# Designing a minibinder for a cistern family PEP-CTERM protein

A long, positively charged arginine sits at one end of a β-strand in our target, a cistern family PEP-CTERM protein from Sphingomonadales. We start with a 71-residue minibinder modelled along that strand. Every structure and outcome here is computed, and none rests on a binding measurement.

Target sequence: MAGAPAQAAYLFDENGDSADIVFDGFSGNSANTIPGLSASLRLTLLSGAQTRGYLFSYVLQNTSTAGGSQSRVSGFAFNSTPDVRLVSTLGEFSNVILDGRYPNGIGDVEICLTGSNSCQGGGRLGATRGDPASGVFFLGFDRSQRSVTLSDFFVRYQSLSGLNRVTSASGQEVTTAVPEPG

Starting binder: MDFEKYRITKEAYEELKREYPNVTYMEGRFKGEDEILYIVILPNGKAYPFVFDDDEPDEDLSELLEEIKKE

This is the structural model for those sequences.
Amino acid sequence: MAGAPAQAAYLFDENGDSADIVFDGFSGNSANTIPGLSASLRLTLLSGAQTRGYLFSYVLQNTSTAGGSQSRVSGFAFNSTPDVRLVSTLGEFSNVILDGRYPNGIGDVEICLTGSNSCQGGGRLGATRGDPASGVFFLGFDRSQRSVTLSDFFVRYQSLSGLNRVTSASGQEVTTAVPEPG
Amino acid sequence: MDFEKYRITKEAYEELKREYPNVTYMEGRFKGEDEILYIVILPNGKAYPFVFDDDEPDEDLSELLEEIKKE
């Protein structure tokens, strides 16, 4: 696997641009991966390319095969370049927290969508297996942006069972370990 | 130029949502601020952030209403 940190960067400069992000799961630190925890996030820029306000839709899927029937992906987080002035949300994750923190060695996250009052998760909301979480979020900037780059994606897993007493975890974007055919 | 923050009563905001259900109503925050904003987002990407203030609401929402009617 190319060892660049979870820093695939996704540039959005036209309405309709999309990105698909796939996540692992880990507890303690990102090297302690938990087999069978996984998620995917699809982002689509709905409107606002080249303006001060970029409106995205999201669909977050819990693709885990482990962690029990009650497992949920309880939120996600990312960074925006340039820095946002304003973030808003609507949908399954009805709260946004700016400059919060994720556990398991991740630390600071810039934009955090959650269904609770905590960036780390909580409550009962999120994507269960087979039941995606969807909604929209809006990024507002001090001035019009020719493009917006999103990066440093993370997710939270909660309500886990059957994982040797691990009840919550985090995930980061997975980069492939197999080089592309050349 | 920064986003302007408007003051609105909760009742007036709920009436706005009933009268103009075709625009998007979201909750959010300015970076570095804890106050919850109630944000009207138009299809063209313009955003109007509100805070609830039942004592001293802004009296003139005509710019927002004109922009909504264009949509």
């Amino acid at each position: 696997m190319a060892g660049a940190p979870a820093q695939a960067a996704y540039l959005f400069d036209e309405n309709g641009d999309s990105a698909d992000i796939v996540f692992d799961g880990f507890s303690g630190n990102s090297a302690n991966t938990i087999p069978g925890l996984s998620a995917s996030l699809r982002l689509t820029l709905l409107s606002g390319a080249q303006t001060r306000g970029y409106l995205f839709s999201y669909v977050l899927q819990n693709t885990s095969t482990a962690g029990g029937s009650q497992s949920r992906v309880s939120g996600f987080a990312f960074n925006s370049t340039p820095d946002v002035r304003l973030v808003s949300t609507l949908g399954e994750f009805s709260n946004v927290i700016l400059d919060g923190r994720y556990p398991n060695g991740i630390g600071d996250v810039e934009i955090c969508l959650t269904g609770s009052n905590s960036c780390q998760g909580g409550g009962r909301l999120g994507a269960t297996r087979g039941d995606p979480a969807s909604g929209v979020f809006f990024l507002g900037f001090d001035r019009s942006q020719r493009s917006v780059t999103l990066s440093d994606f993370f997710v939270r897993y909660q309500s886990l069972s059957g994982l040797n007493r691990v009840t919550s975890a985090s995930g980061q974007e997975v980069t492939t370990a197999v080089p592309e055919p050349g | 130029m920064d986003f302007e923050k408007y003051r609105i009563t909760k009742e007036a905001y709920e009436e706005l949502k009933r009268e103009y259900p075709n625009v998007t109503y979201m909750e959010g925050r300015f970076k570095g601020e804890d106050e919850i904003l109630y944000i009207v987002i138009l299809p063209n990407g313009k955003a109007y952030p509100f805070v609830f203030d039942d004592d001293e609401p802004d009296e003139d929402l005509s710019e927002l209403l004109e922009e909504i009617k264009k949509e």

The arginine is the target's R85. The binder's second strand pairs with it and with V87 and T89 through backbone hydrogen bonds, while binder side chains lie against the target's sheet near L55, L86 and F138. Each step edits the best design so far, which we call the baseline.

## Step 1: E33T

Can you tell me whether the E33T variant loses or gains affinity relative to the baseline?

Prediction: It loses affinity.

E33, in a binder loop, forms a salt bridge with the target's R85. Threonine is short and uncharged, and makes no lasting contact. The binder's D2 also loses its bridge to R85, and new packing elsewhere apparently fails to compensate. We keep E33.

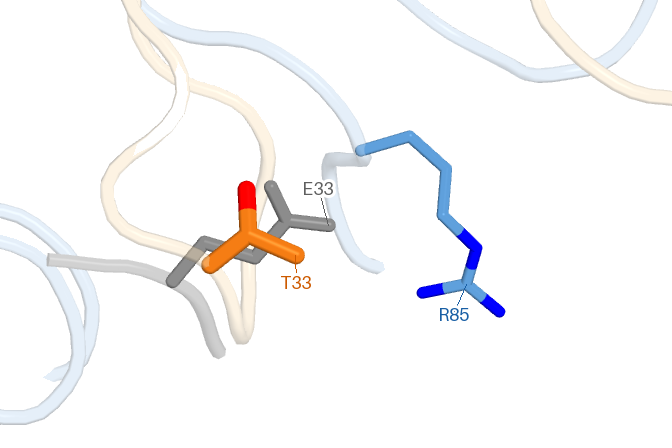
E33T beside the target's R85, with the old side chain in gray, the new one in orange and target residues in blue. Dashes in these pictures mark polar contacts in a single prediction; only those that persist from model to model count as bonds in the text.

## Step 2: I41L

Does I41L strengthen binding to the target?

Prediction: Yes, it strengthens binding.

On the binder's third strand, I41 rests against the target's F138. Leucine has the same atoms but branches farther from the backbone, and it reaches both F138 and L55. Spanning this hydrophobic pair probably outweighs the contact lost between the binder's I39 and the target's L86. L41 joins the baseline.

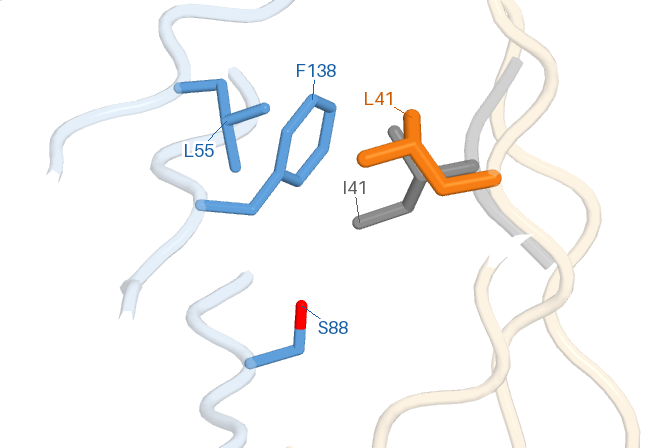
I41L with the target's L55, S88 and F138.

## Step 3: E33K, L41V

How would you categorise E33K with L41V: affinity-enhancing, affinity-reducing or affinity-neutral?

Prediction: Strongly affinity-reducing.

K33 puts a positive charge near the target's R85, where glutamate offered a salt bridge. The smaller V41 touches the target's L55 but lets go of F138. The binder's R29 also loses its hydrogen bonds to the target's N95 and V96. Repulsion and poorer packing are both plausible causes, and we carry neither edit forward.

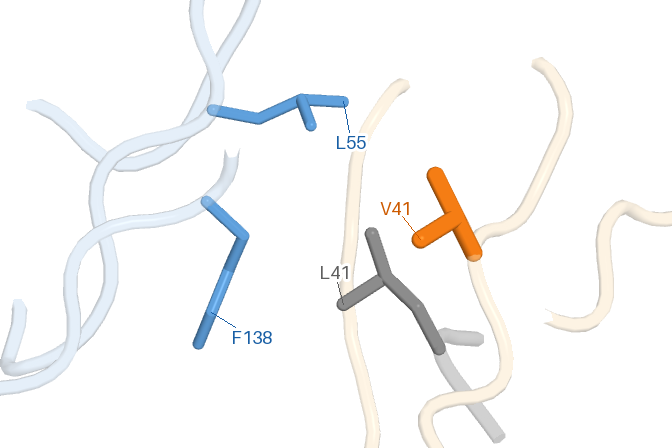
L41V with the target's L55 and F138.

## Step 4: M1H, L41I

Would M1H with L41I make this binder worse or better at binding the target?

Prediction: Worse.

At the binder's N-terminus, methionine and histidine alike only graze the target's R52 and D142. Returning to I41 keeps the contact with the target's F138 but gives up L55, which the binder's M26 now touches. Step 2 suggests that this reversal could explain the decline, though H1 may contribute. The baseline stands.

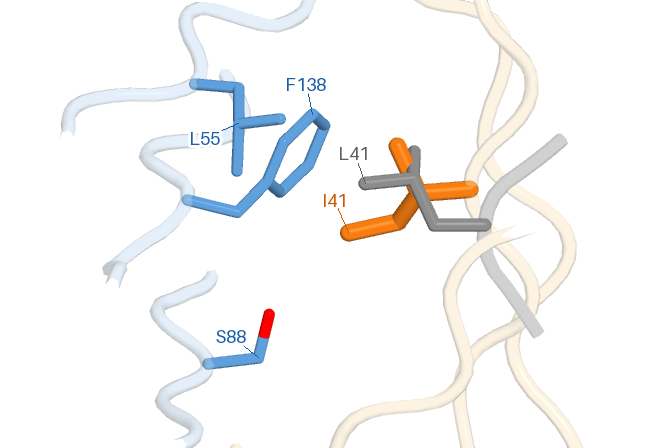
L41I with the target's L55, S88 and F138.

## Step 5: F30Y, P57S

Should we expect F30Y with P57S to boost binding?

Prediction: No, expect a decline.

F30, on the binder's second strand, lies against the target's R85 and L86, and tyrosine does the same. Loop position 57 has no steady hold on the target as either residue. The contacts leave this loss unexplained; the added hydroxyl or a looser loop might be responsible. Both edits are dropped.

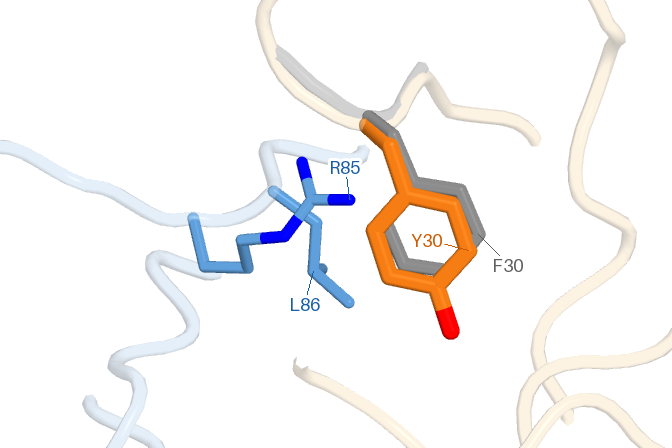
F30Y with the target's R85 and L86.

## Step 6: E27Y

Does the E27Y variant lose or gain affinity against the baseline?

Prediction: Neither gain nor loss to speak of.

Binder position 27 pairs with the target's T89 through its backbone, a bond that survives the edit. The tyrosine ring adds packing against T89 and N95, while the binder's R29 loses its hydrogen bond to N95. These changes may cancel. E27 stays.

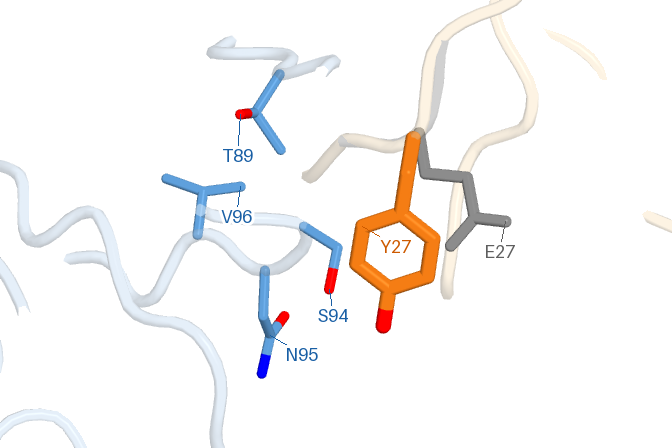
E27Y with the target's T89, S94, N95 and V96.

## Step 7: F3R, E27H

Do F3R and E27H together strengthen binding?

Prediction: No, binding stays about the same.

F3, in the binder's N-terminal loop, nestles among the target's R52, R85, L86 and G140. Arginine gives up that packing, while H27 preserves the backbone bond to the target's T89. The binder's E4 takes over from D2 in bridging to R85, hinting that the loop can rearrange to absorb the loss. We adopt neither edit.

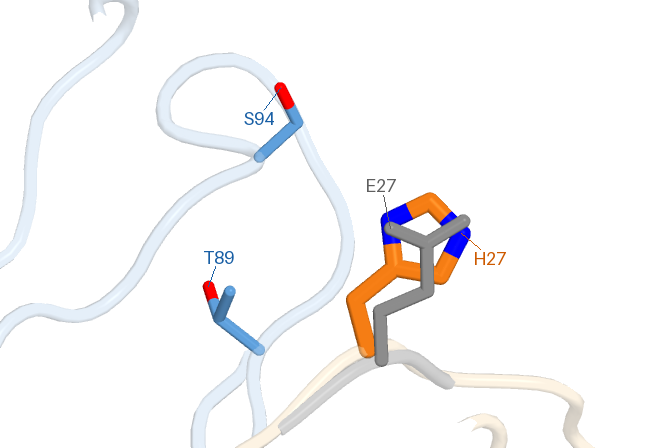
E27H with the target's T89 and S94.

## Step 8: Y25A, M26Y, E27S, F30W

Is the combination of Y25A, M26Y, E27S and F30W affinity-enhancing, affinity-reducing or affinity-neutral?

Prediction: Strongly affinity-reducing, with no reliable placement of the binder.

All these edits fall on the binder's second strand. In the baseline, Y25 brushes the target's L90, E27 pairs with T89, and F30 covers R85 and L86. M26 fits among the target's S88, T89, L90, V136, F137 and F138. A rigid tyrosine may fit poorly where flexible methionine sits, but we cannot single out any edit. The set is discarded.

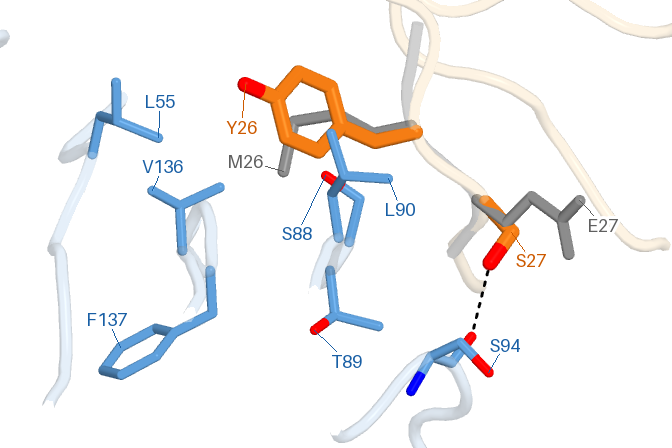
M26Y and E27S with target residues including S88, T89, L90, V136 and F137.

## Step 9: L41F

Would L41F leave the binder worse or better at holding its target?

Prediction: Much worse.

Phenylalanine touches the target's L55 and F138, just as leucine does, so the contact partners do not explain the drop. Perhaps the larger, flat ring strains the interface or the binder's own core. Alongside isoleucine and valine, it suggests that shape matters here as well as hydrophobicity. L41 remains.

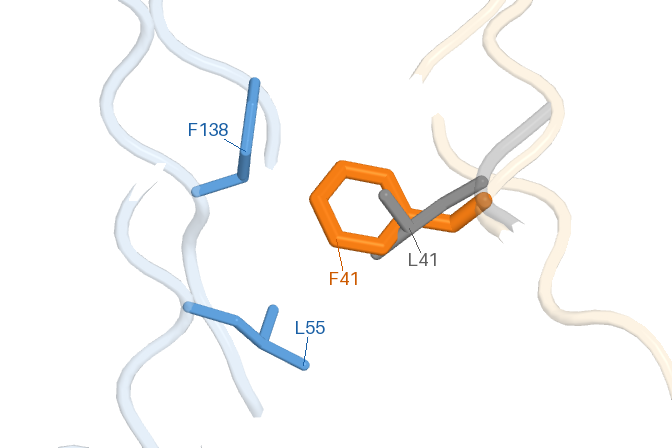
L41F with the target's L55 and F138.

## Step 10: F30Y, K31H

Should we expect a boost in binding from F30Y with K31H?

Prediction: No, a decline is likely.

Y30 retains the packing against the target's R85 and L86. In the following binder loop, K31 forms salt bridges with the target's D99 and E110. Histidine keeps the backbone bond to R85 and hydrogen-bonds to D99 and the V84 backbone, but those bridges vanish, as does the one from the binder's D2 to R85. Lost charge pairing is a plausible cause, although F30Y also appears in step 5's decline. We keep the baseline.

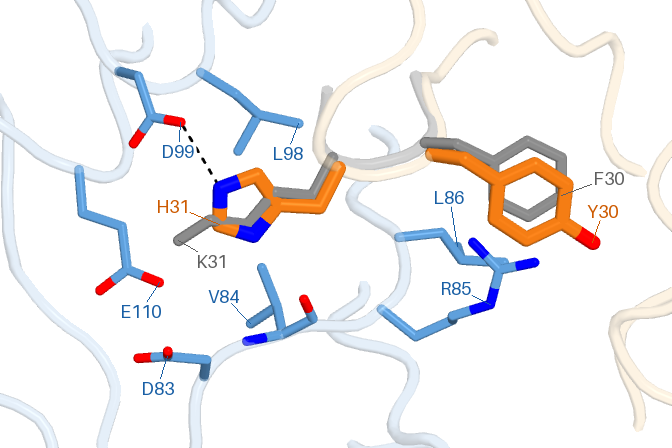
K31H and F30Y with target residues including V84, R85, L86, D99 and E110.

## Step 11: M26R, R29L

Can you tell me whether M26R with R29L loses or gains affinity?

Prediction: It loses a great deal, and the binder's position becomes uncertain.

M26R brings a charge to the largely hydrophobic patch around the target's L90, V136 and F138. R29L removes a side chain that hydrogen-bonds to the target's N95 and the backbone of V96. Either mismatch could unsettle the binder's second strand. Neither edit is retained.

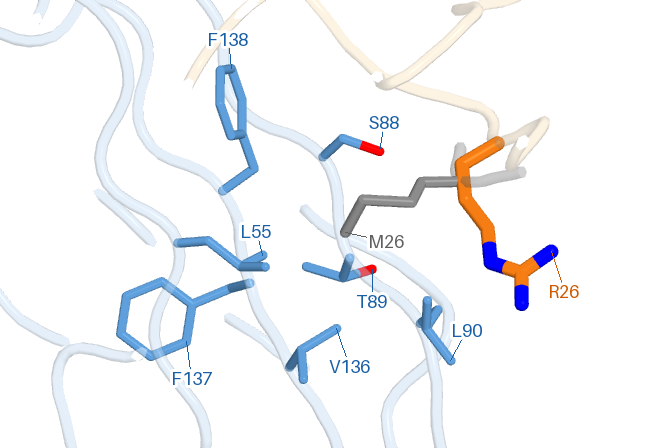
M26R with target residues including L90, V136, F137 and F138.

## Step 12: G28R

Does G28R strengthen the binder's grip?

Prediction: No, binding gets far weaker, and no trustworthy arrangement of the complex emerges.

G28 sits midway along the binder's second strand, only skimming the target's V87, S88 and V96. Light contact need not mean spare room. Glycine's lack of a side chain probably lets the strands approach closely, and arginine would crowd them. G28 stays.

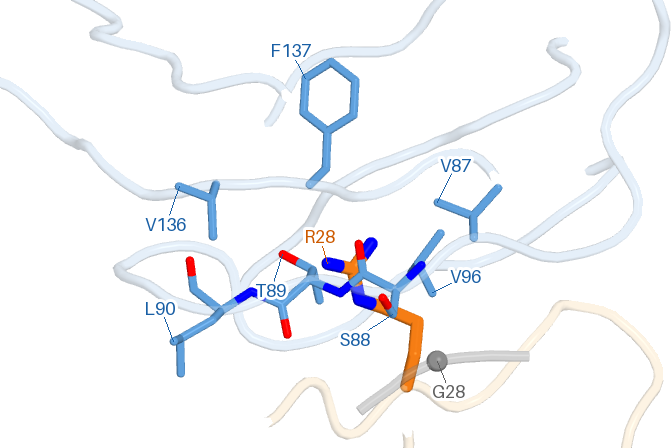
G28R, with the variant laid onto the earlier design's pose, near target residues including V87, S88 and V96.

## Step 13: D2Q, F3Y, G28N, F30D

Where do D2Q, F3Y, G28N and F30D together belong: affinity-enhancing, affinity-reducing or affinity-neutral?

Prediction: Strongly affinity-reducing, with no dependable binding pose.

D2Q removes a charge that pairs with the target's R85, and F3Y adds a hydroxyl to the ring near R52. G28N puts a side chain on the paired strand, while F30D swaps a ring against the target's R85 and L86 for a small acid. Step 12 makes G28N a suspect, without isolating it. The baseline is unchanged.

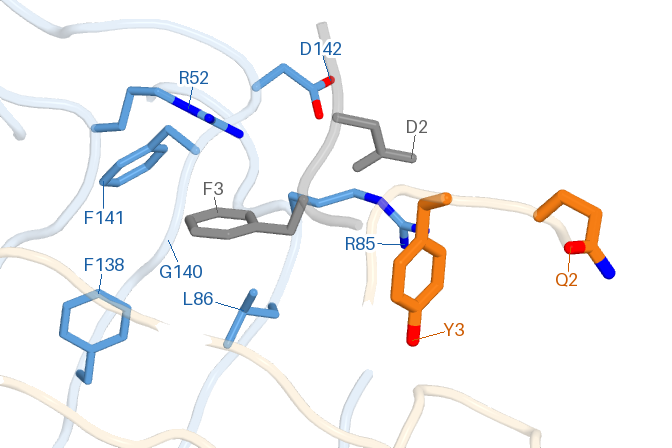
F3Y and D2Q, with the variant laid onto the earlier design's pose, near target residues including R52, R85, L86 and D142.

## Step 14: F3Y, I39V

Would F3Y with I39V make the binder worse or better at binding?

Prediction: Better.

Y3 keeps phenylalanine's packing against the target's R52, R85, L86 and G140. On the binder's third strand, the smaller V39 still touches the target's S88. The binder's K31 gains packing against R85, but the contacts change too little to credit either edit. Both enter the baseline, so F3Y alone is unlikely to explain step 13.

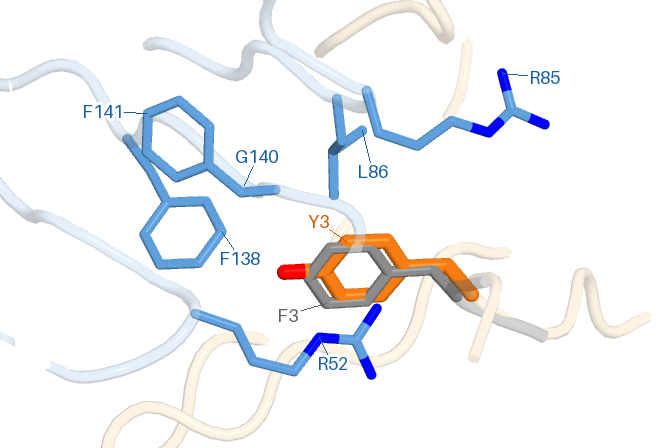
F3Y with target residues including R52, R85, L86 and G140.

## Step 15: Y6K, T24L, E27K, F30I

Should we expect Y6K, T24L, E27K and F30I together to boost binding?

Prediction: Yes, a boost is likely.

Position 6, on the binder's first strand, has no steady target contact before or after. On the second strand, T24 only brushes the target's L90, whereas L24 packs against L55. K27 keeps the backbone bond to T89, and I30 holds R85 but releases L86.

The binder's Y3 gains a hydrogen bond to the target's R52 backbone. Its R29 trades the bond to N95 for packing on V96, and its D2 loses the bridge to R85. Extra hydrophobic cover on L55 may help, but the credit belongs to the set, which becomes the baseline.

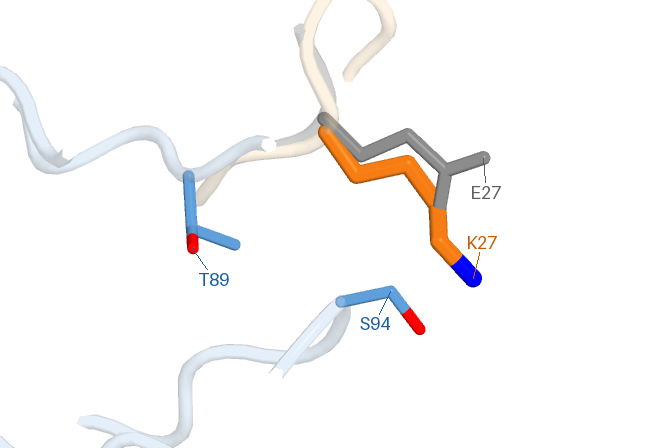
E27K with the target's T89 and S94.

## Step 16: A47V

Does the A47V variant lose or gain affinity relative to the baseline?

Prediction: Essentially neither.

On the binder's fourth strand, alanine and valine both touch the target's F138. The binder's I30 and P49 gain packing on L86, and Y3 gains a hydrogen bond to the F141 backbone, while K31 loses packing on D99. Added contacts need not improve a prediction. We keep A47.

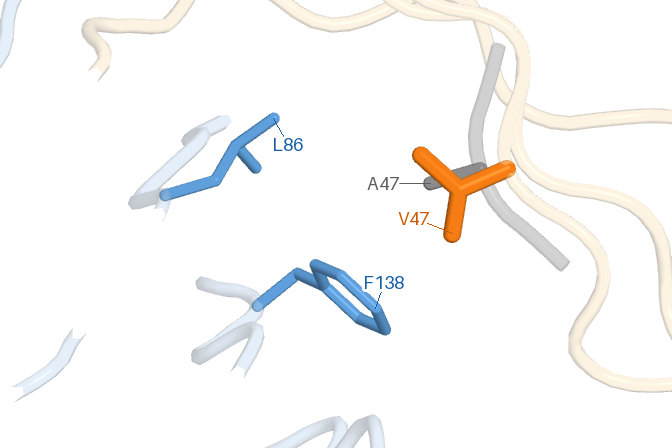
A47V with the target's L86 and F138.

## What this target wants

The best design comes from step 15 and carries F3Y, Y6K, T24L, E27K, F30I, I39V and I41L. It is predicted to bind far better than the start, with a confidently modelled interface.

Final binder: MDYEKKRITKEAYEELKREYPNVLYMKGRIKGEDEILYVVLLPNGKAYPFVFDDDEPDEDLSELLEEIKKE

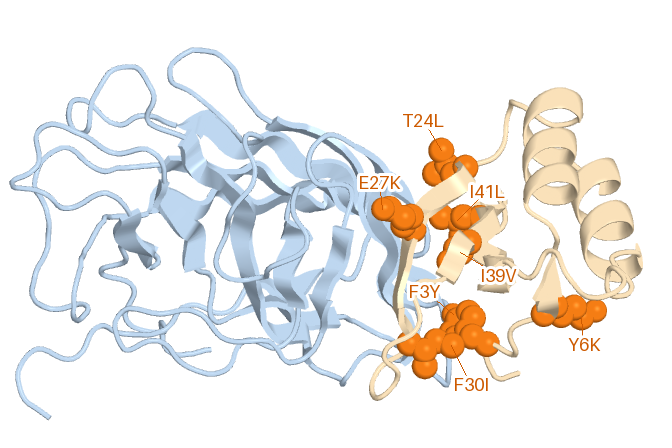
The whole final complex, with the target in pale blue, the binder in pale orange and side chains that differ from the start as orange spheres.

The predictions favor a binder strand whose positions 27, 29 and 31 pair through the backbone with the target's T89, V87 and R85. Position 27 appears tolerant of varied side chains, while 28 seems best left as glycine.

They also favor well-fitted aliphatic side chains over the target's L55 and F138. Leucine at binder position 41 has the clearest support, with M26, L24 and A47 covering the surrounding patch. The best design also has Y3 near the target's R52, I30 on R85 and V39 on S88, though none is tested alone.

Among charged binder residues, the predictions favor keeping E33, R29 beside the target's V96, and K31 facing its D99 and E110. They warn against arginine at 28, phenylalanine at 41 and threonine at 33. Less certainly, because the edits come in groups, they discourage lysine at 33, a ring or charge at 26, and tyrosine, tryptophan or aspartate at 30.